# A helical minibinder against a bacterial adenine DNA glycosylase

The target was a bacterial adenine DNA glycosylase, a DNA repair enzyme, represented by this sequence: MHQKVHKSLLTWYAQHGRHDLPWRTTDIPYHIYLSEIMLQQTQVKTVLERFYFPFLERFPTLADVATSELDDVLKKWEGLGYYTRARNLHNAARQCNGILPTNAHDLMKLSGIGRSTAHAIAAFAYHEPLPILDANVKRILHRYFALKERDEKKLWEYAYRLFDTKHPYAYNQAMMDVGALICLPKKPLCESCPFELWCEGKNSPLSYPLPKKQTIKPIRTRNIIVYHNNNRYALRQRSNKFLHGLWGFYETTEPSTAEHLGHITQHYSHFTLEAEIYLSADTCSEEGFEWFEIDEIAELSLSRADHKVVSLLQVKT

The 67-residue minibinder began as: QKLSDIERYLARRYGRGSRTFKAFVRLQRAYENGGPEERAAASREYRRARRRYRRRNSDDDDDDFDD

Co-folded model of the target and the binder:
Amino acid sequence: MHQKVHKSLLTWYAQHGRHDLPWRTTDIPYHIYLSEIMLQQTQVKTVLERFYFPFLERFPTLADVATSELDDVLKKWEGLGYYTRARNLHNAARQCNGILPTNAHDLMKLSGIGRSTAHAIAAFAYHEPLPILDANVKRILHRYFALKERDEKKLWEYAYRLFDTKHPYAYNQAMMDVGALICLPKKPLCESCPFELWCEGKNSPLSYPLPKKQTIKPIRTRNIIVYHNNNRYALRQRSNKFLHGLWGFYETTEPSTAEHLGHITQHYSHFTLEAEIYLSADTCSEEGFEWFEIDEIAELSLSRADHKVVSLLQVKT
Amino acid sequence: QKLSDIERYLARRYGRGSRTFKAFVRLQRAYENGGPEERAAASREYRRARRRYRRRNSDDDDDDFDD
Repeated sequence: MHQKVHKSLLTWYAQHGRHDLPWRTTDIPYHIYLSEIMLQQTQVKTVLERFYFPFLERFPTLADVATSELDDVLKKWEGLGYYTRARNLHNAARQCNGILPTNAHDLMKLSGIGRSTAHAIAAFAYHEPLPILDANVKRILHRYFALKERDEKKLWEYAYRLFDTKHPYAYNQAMMDVGALICLPKKPLCESCPFELWCEGKNSPLSYPLPKKQTIKPIRTRNIIVYHNNNRYALRQRSNKFLHGLWGFYETTEPSTAEHLGHITQHYSHFTLEAEIYLSADTCSEEGFEWFEIDEIAELSLSRADHKVVSLLQVKT
Repeated sequence: QKLSDIERYLARRYGRGSRTFKAFVRLQRAYENGGPEERAAASREYRRARRRYRRRNSDDDDDDFDD
């Protein structure tokens, strides 16, 4: 039992916690769920300033997501990245007919909801006393318990061991804030940490866990050809699995003699894209391409890579 | 009564007296205190109010074919 540790954590949280985040001041499960999905791999500032409120404005209920077209959801996700999250959100909304399950077990049946996300929704929206084990909490637990090995099953055991069953909501929010503000990946602020007195890894926090085996992502090289004619540009809506539903410029591995606009790098989960961007006045002979004015492109759902291409176009034209 | 963060956002966007803002507030209350029929009705009213707002505030008349 960790009563002194919990008191230290909750005292720190009361004084330093991010109590005013909008997903912490609502009891509406959909609002909480949306925040959990958007915050996966995206900074709080970005979600708060650009995505959360406009999304809720367009889709005020989960039923509104469920009854919408995927393209509508992707449009409101535009620029947030990691579009599998948006597709999974849309699929999950349809799977549950716009009504969230109220327990972690049933939540895990929905697209894009793993155990930690299910625990977060159940804990924050439905007040179940469940610990969360996201990237922030994993880092804290590895350091607090001096755990070198990356064993998720064991990490769950330690998550329950440290968990405050008397104050589950505040504990979980405090853990998120310690991970975001104090127990940082590269430069943890251990002297300010509410866990300092008990943290077994405080003298060498970067030693926990041991480094992953680095998997060097393959580099995929492409040439992106922007066909233009009369202030219109050719784009095609992707139908294959990767970036499904997003519009994009023509990609090829073939060399181009067209005007070179620049180079972009885009990191995806399975590979890194290195692309050279060209502008061509030739007609696009590829099937499925439609022609858009630049203002119309602003209304399309684009990948981050294609957004970079649009940025190059606006600078050069 | 104190406005939620999303209500403050919408109040700035639409105005506290607007049909759209009032419809959103009713939707929030239906979600808190109402059943499925109340939630569905409030959702339809919010969508209708948003469509009406967009028609009035469109810069392009090409999309102004009224229902």

The binding site was largely helical. In the starting complex, the binder's first helix lay against target Pro22, Thr25, Phe53, Leu56 and Glu57. Its second helix covered target Pro60 and Thr61, and its third reached Glu57, Arg58, Pro60 and Asp64. All structures were computed, and effects on binding were inferred from these models rather than measured. Each variant was compared with the parent sequence, meaning the best design up to that point, and all mutations were in the binder.

## The first helix and target Phe53

The combination of Asp5→Gly, Tyr9→Val and Tyr31→Val was predicted to bind far more weakly. Asp5 had packed against target Pro22 and Phe53 and hydrogen-bonded to Thr25, whereas glycine only grazed them. Val9 still touched target Phe53 and Val31 reached Thr61, but binder Arg47 lost its salt bridge to target Asp64. Reduced side-chain coverage and glycine's poor helix propensity may both have contributed, and the parent sequence was kept.

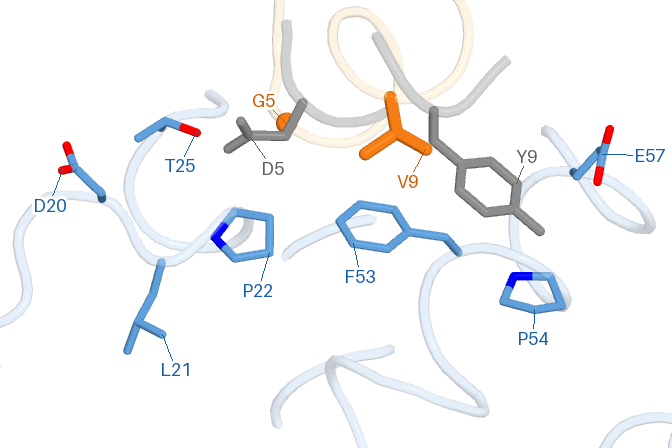
Asp5→Gly and Tyr9→Val near target Pro22, Thr25 and Phe53, with old side chains gray, new ones orange and target residues blue. Here and below, any dashes link polar atoms that lie close in one sampled model; the text goes by what most predictions agree on, which may be fewer bonds.

Asp5→His with Arg13→Lys was expected to enhance affinity. Histidine preserved the aspartate's contacts and also packed against target Asp20, hydrogen-bonding to its backbone. Lys13 maintained arginine's salt bridge to target Glu57. Removing a negative charge near an acidic residue could have helped, although neither mutation was tested alone. Both entered the parent sequence.

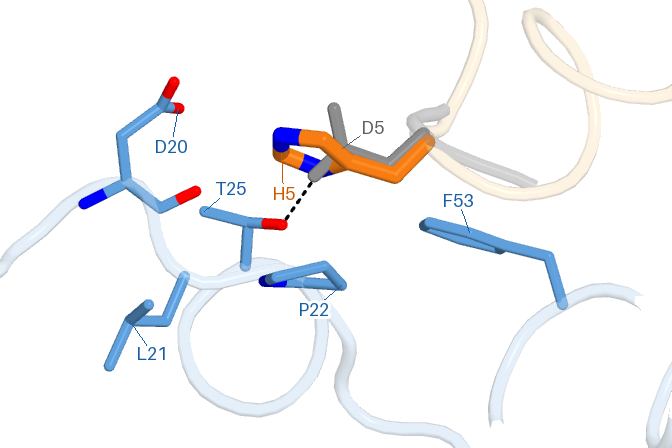
Asp5→His beside target Asp20, Pro22, Thr25 and Phe53.

## Around target Glu57 and Pro60, and the binder's tail

Tyr46→Glu and Arg50→Trp together were predicted to reduce affinity sharply. Tyr46 had hydrogen-bonded to the backbone of target Glu57 and rested on Pro60, while Arg50 lay near the similarly charged target Arg58. The variant could not be placed reliably on the target, so its contacts were unknown. Trading an aromatic ring for a carboxylate near target Glu57 was one plausible liability, and the pair was discarded.

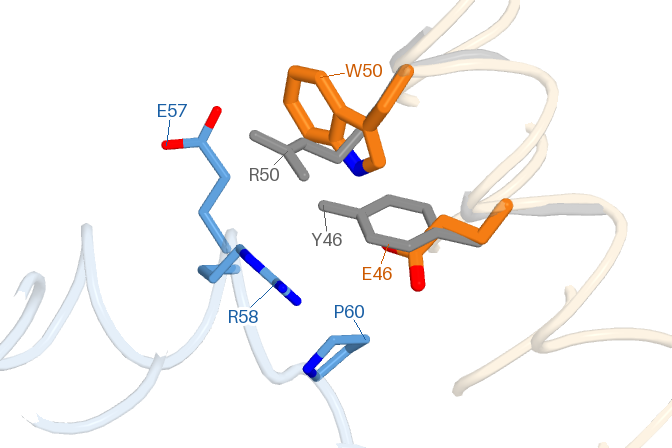
Tyr46→Glu and Arg50→Trp, superimposed on the parent pose, with target Glu57, Arg58 and Pro60.

Asp63→Thr left predicted affinity essentially unchanged. Neither side chain at this position in the binder's acidic tail made a persistent target contact, and the mutation was not retained.

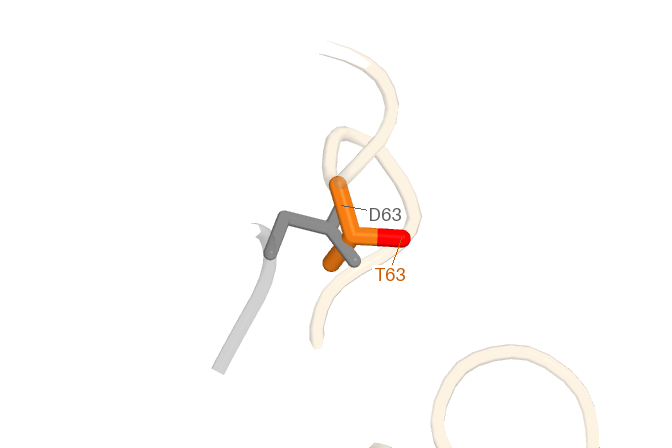
Asp63→Thr, with no target residue near enough to be drawn.

A variant carrying Leu10→Trp, Tyr14→Trp and Leu27→Phe was expected to bind much more weakly. In the parent sequence, Leu10 and Tyr14 packed against target Glu57, Tyr14 also hydrogen-bonded to it, and Leu27 covered target Pro60 and Thr61. No dependable binding geometry emerged for the variant, which was rejected. The larger rings may have crowded the interface or disturbed the binder's own helical packing.

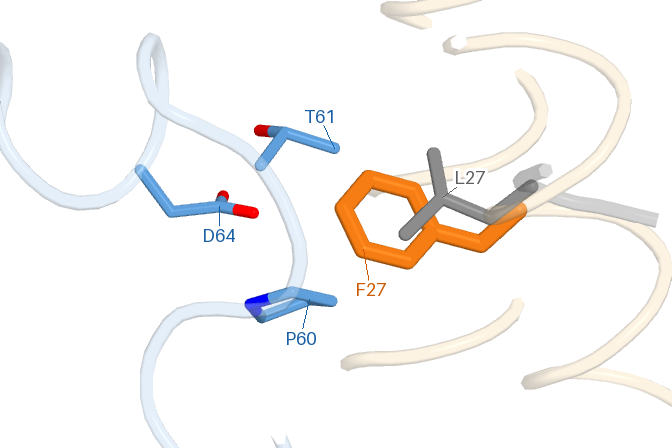
Leu27→Phe, overlaid on the parent pose, near target Pro60, Thr61 and Asp64.

Pairing Ile6→Val with Arg12→Asp made little difference to predicted binding. Valine packed against target Phe53 and Leu56 as isoleucine had, and position 12 stayed clear of the target with either charge. Binder Tyr9 lost contact with target Glu57, and Ser43 its hydrogen bond to target Asp64, without evident cost. Neither mutation was adopted.

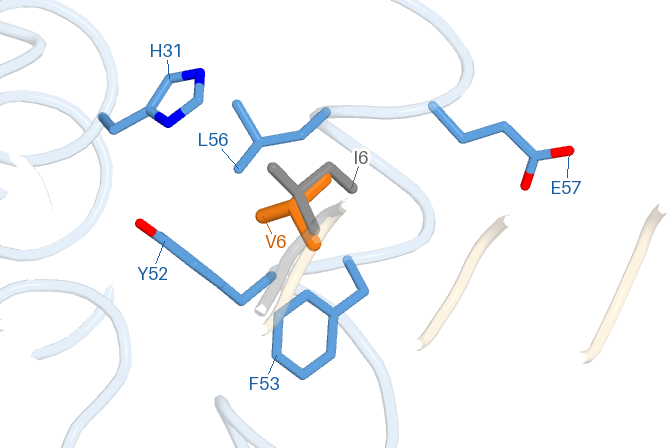
Ile6→Val beside target Phe53 and Leu56.

## The second helix and target Asp27, Ile28 and Thr61

With Lys13→Arg, Tyr31→Gln and Arg50→His, the binder was predicted to bind about as tightly as before. Arg13 retained the salt bridge to target Glu57. Whereas Tyr31 had contacted only target Thr61, glutamine also reached Ile28 and hydrogen-bonded to the Pro60 backbone. His50 avoided the like-charge pairing with target Arg58 but scarcely engaged the surface, and binder His5 lost its hold on target Thr25. Gains and losses may have cancelled, and the parent sequence stood.

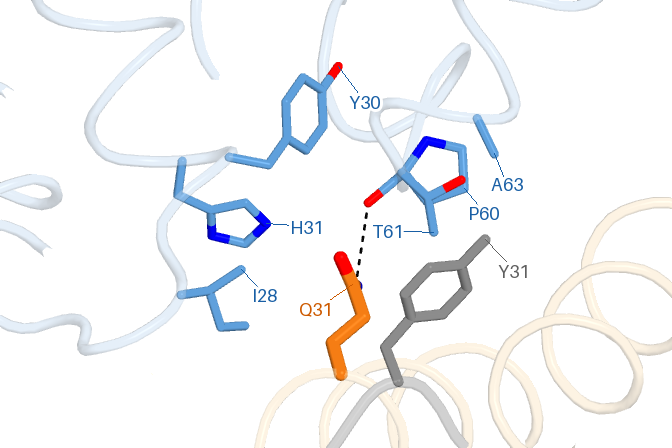
Tyr31→Gln among target Ile28, Pro60 and Thr61.

The single mutation Glu32→Lys was expected to enhance affinity. Glutamate had made no stable target contact, and lysine only brushed target Asp27, so direct packing explained little. More probably, reversing the charge turned repulsion from this aspartate into attraction, which can act without close contact. Lys32 was carried forward.

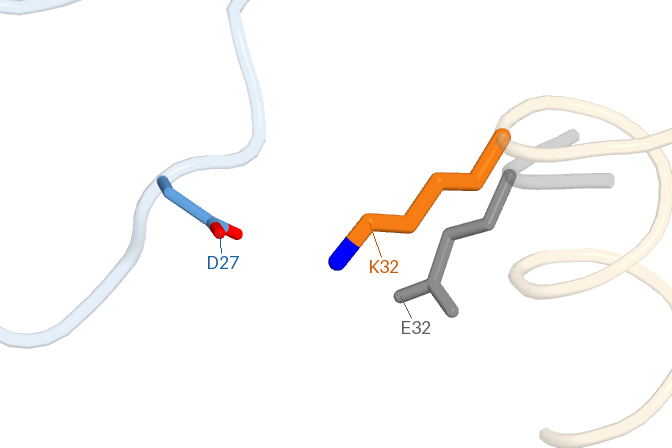
Glu32→Lys near target Asp27.

Leu10→Ile, Leu27→Val and Tyr31→Gln gave a variant predicted to bind more tightly. Ile10 stayed against target Glu57, and the shorter Val27 kept contact with Pro60 while giving up Thr61. Gln31 again packed on target Ile28 and Thr61 and bonded to the Pro60 backbone. Elsewhere, binder His5 shed its packing on target Asp20 and Thr25, and Arg50 approached the positive target Lys76. Because Gln31 had already appeared without a net benefit, its value may have depended on context, such as a smaller neighbor at position 27. This variant became the parent sequence, in which Lys32 formed a salt bridge with target Asp27.

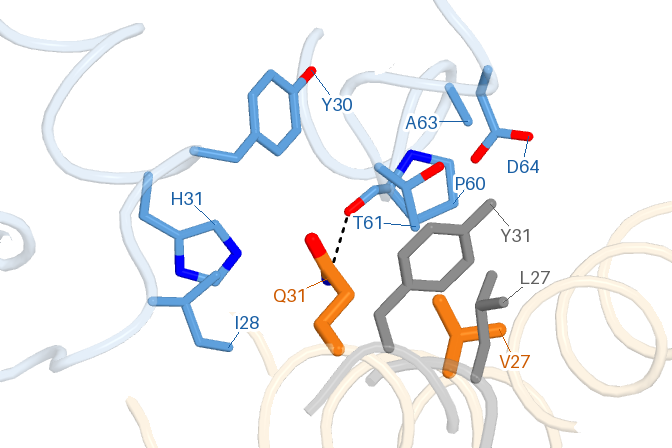
Tyr31→Gln and Leu27→Val against target Ile28, Pro60 and Thr61.

## Positions 28 and 46 and the surrounding surface

Tyr46→Lys with Asp63→Asn was expected to reduce affinity. The binder shifted on the target, and Lys46 met the backbone of target Arg24 and the side chain of Tyr169 instead of Glu57 and Pro60. Binder Val27 also left target Pro60. Since position 63 remained out of contact and had tolerated threonine, loss of the tyrosine was the likelier cause. The variant was set aside.

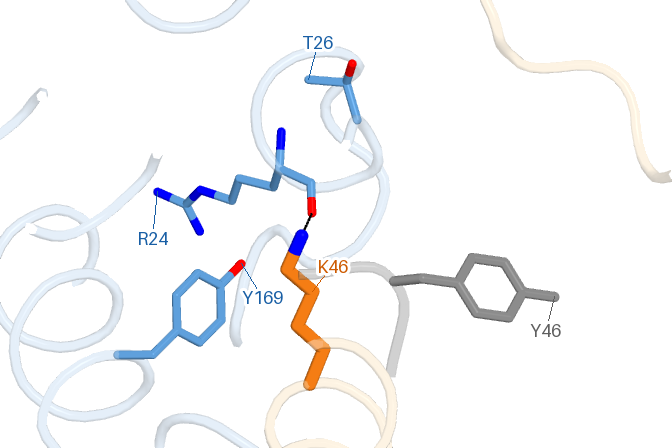
Tyr46→Lys near target Arg24, Thr26 and Tyr169, with the parent binder laid onto the new pose.

No appreciable change in affinity was predicted for Gln28→Thr with Asp61→Glu. Thr28 preserved packing on target Ile28 but lacked glutamine's hydrogen bond to target His31, suggesting that this bond was dispensable. Binder position 61, in the tail, stayed away from the target. The parent sequence was unchanged.

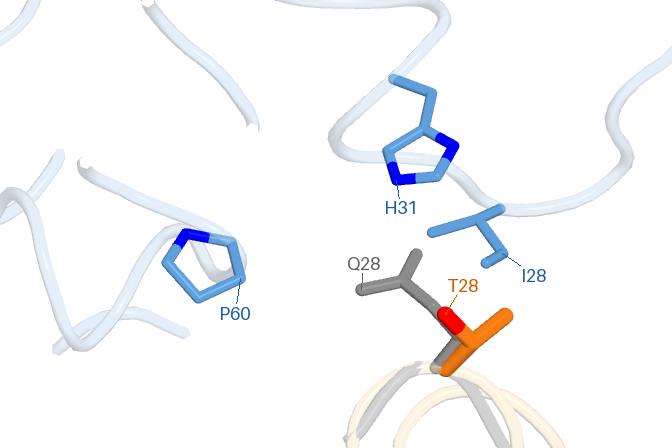
Gln28→Thr beside target Ile28, His31 and Pro60.

Combining Val27→Thr, Gln28→Leu and Tyr46→Leu was predicted to weaken binding. The more polar Thr27 made only glancing contact with target Pro60 and Thr61, while Leu28 kept target Ile28 but lost the His31 bond. Leu46 still packed on target Pro60 but had no hydroxyl to offer the Glu57 backbone. Binder Arg50 took up that backbone bond, yet its salt bridge to target Glu57 disappeared, as did that of Arg47 to target Asp64. A poorer fit around Pro60 was a reasonable explanation, and the mutations were dropped.

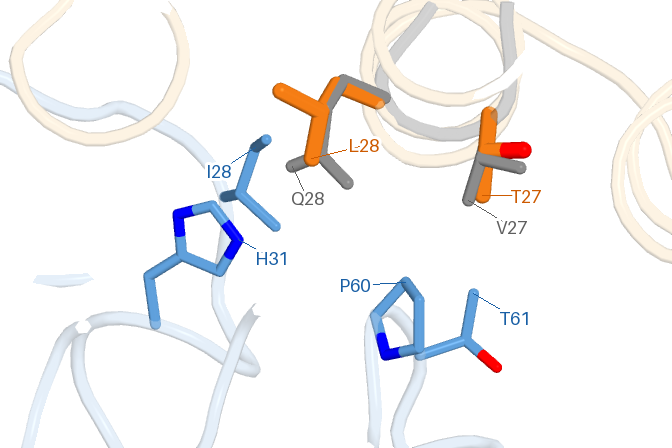
Gln28→Leu and Val27→Thr near target Ile28, His31, Pro60 and Thr61.

## The charged rim and the hydrophobic patch

Lys32→Arg, Ser43→Gln and Asp61→Thr were expected to leave affinity much as it was. Arginine reproduced lysine's salt bridge to target Asp27 and its packing on Ile28, consistent with either positive side chain serving. Gln43 hydrogen-bonded to target Asp64, which serine had hardly reached, but binder Gln31 lost contact with target Ile28. The binder's new Thr61 made no lasting contact, and none of these mutations was kept.

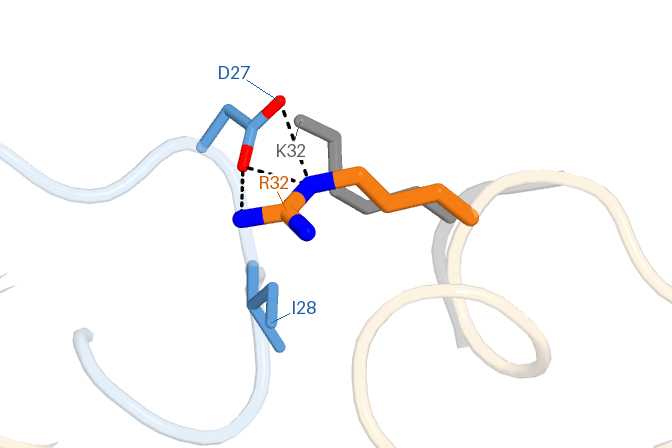
Lys32→Arg beside target Asp27 and Ile28.

Predicted binding was similar to that of the parent sequence after His5→Ala, Ile6→Leu and Gln28→Leu. Ala5 retained target Phe53 but lost histidine's packing on Pro22 and hydrogen bonding to Asp20. Leu6 still covered target Phe53 and Leu56, and Leu28 kept target Ile28 without bonding to His31. The histidine's polar contacts thus appeared inessential, unless the leucines compensated for them. The parent sequence was retained.

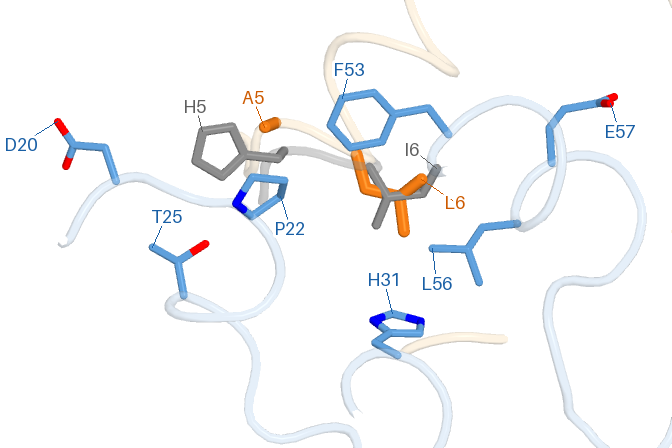
His5→Ala and Ile6→Leu near target Asp20, Pro22, Phe53 and Leu56.

## What the target asks of a binder

The best design carried Asp5→His, Leu10→Ile, Arg13→Lys, Leu27→Val, Tyr31→Gln and Glu32→Lys. Its interface was modelled with confidence, and it was predicted to bind far more tightly than the starting design.

Its sequence was: QKLSHIERYIARKYGRGSRTFKAFVRVQRAQKNGGPEERAAASREYRRARRRYRRRNSDDDDDDFDD

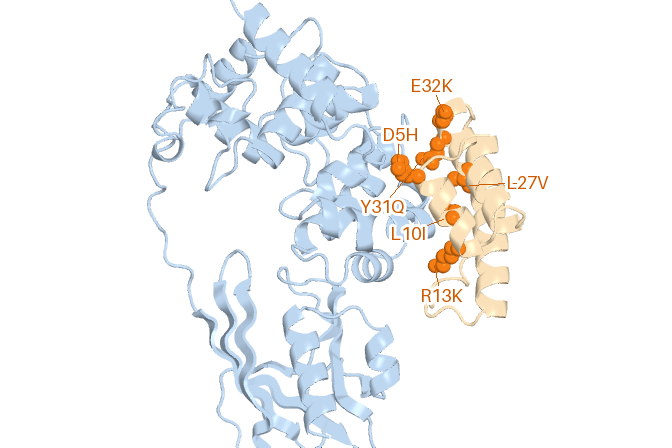
The final complex, with the target pale blue, the binder pale orange and side chains differing from the start as orange spheres.

The predictions favored an interface centered on target Phe53, Glu57 and Pro60. Phe53 and Leu56 suited an aliphatic residue at binder position 6, with Tyr9 alongside Phe53 and histidine or alanine at position 5. Target Glu57 suited aliphatic packing from position 10, a positive charge at 13 and hydrogen bonds from Tyr14 and Tyr46. Target Pro60 was well served by binder Phe24, Tyr46 and a modest hydrophobic residue at 27, with Gln31 bonding to its backbone. At the rim, the models favored lysine or arginine at 32 facing target Asp27, and the best design kept Arg47 paired with target Asp64.

Binder positions 12, 28, 61 and 63 appeared tolerant. The predictions argued against an acidic residue at 32 and against replacing Tyr46, since every variant lacking it fared worse. They also disfavored shrinking positions 5, 9 and 31 together, or enlarging 10, 14 and 27 together. Apart from position 32, these cautions rested on combined mutations and could not be assigned firmly to single residues.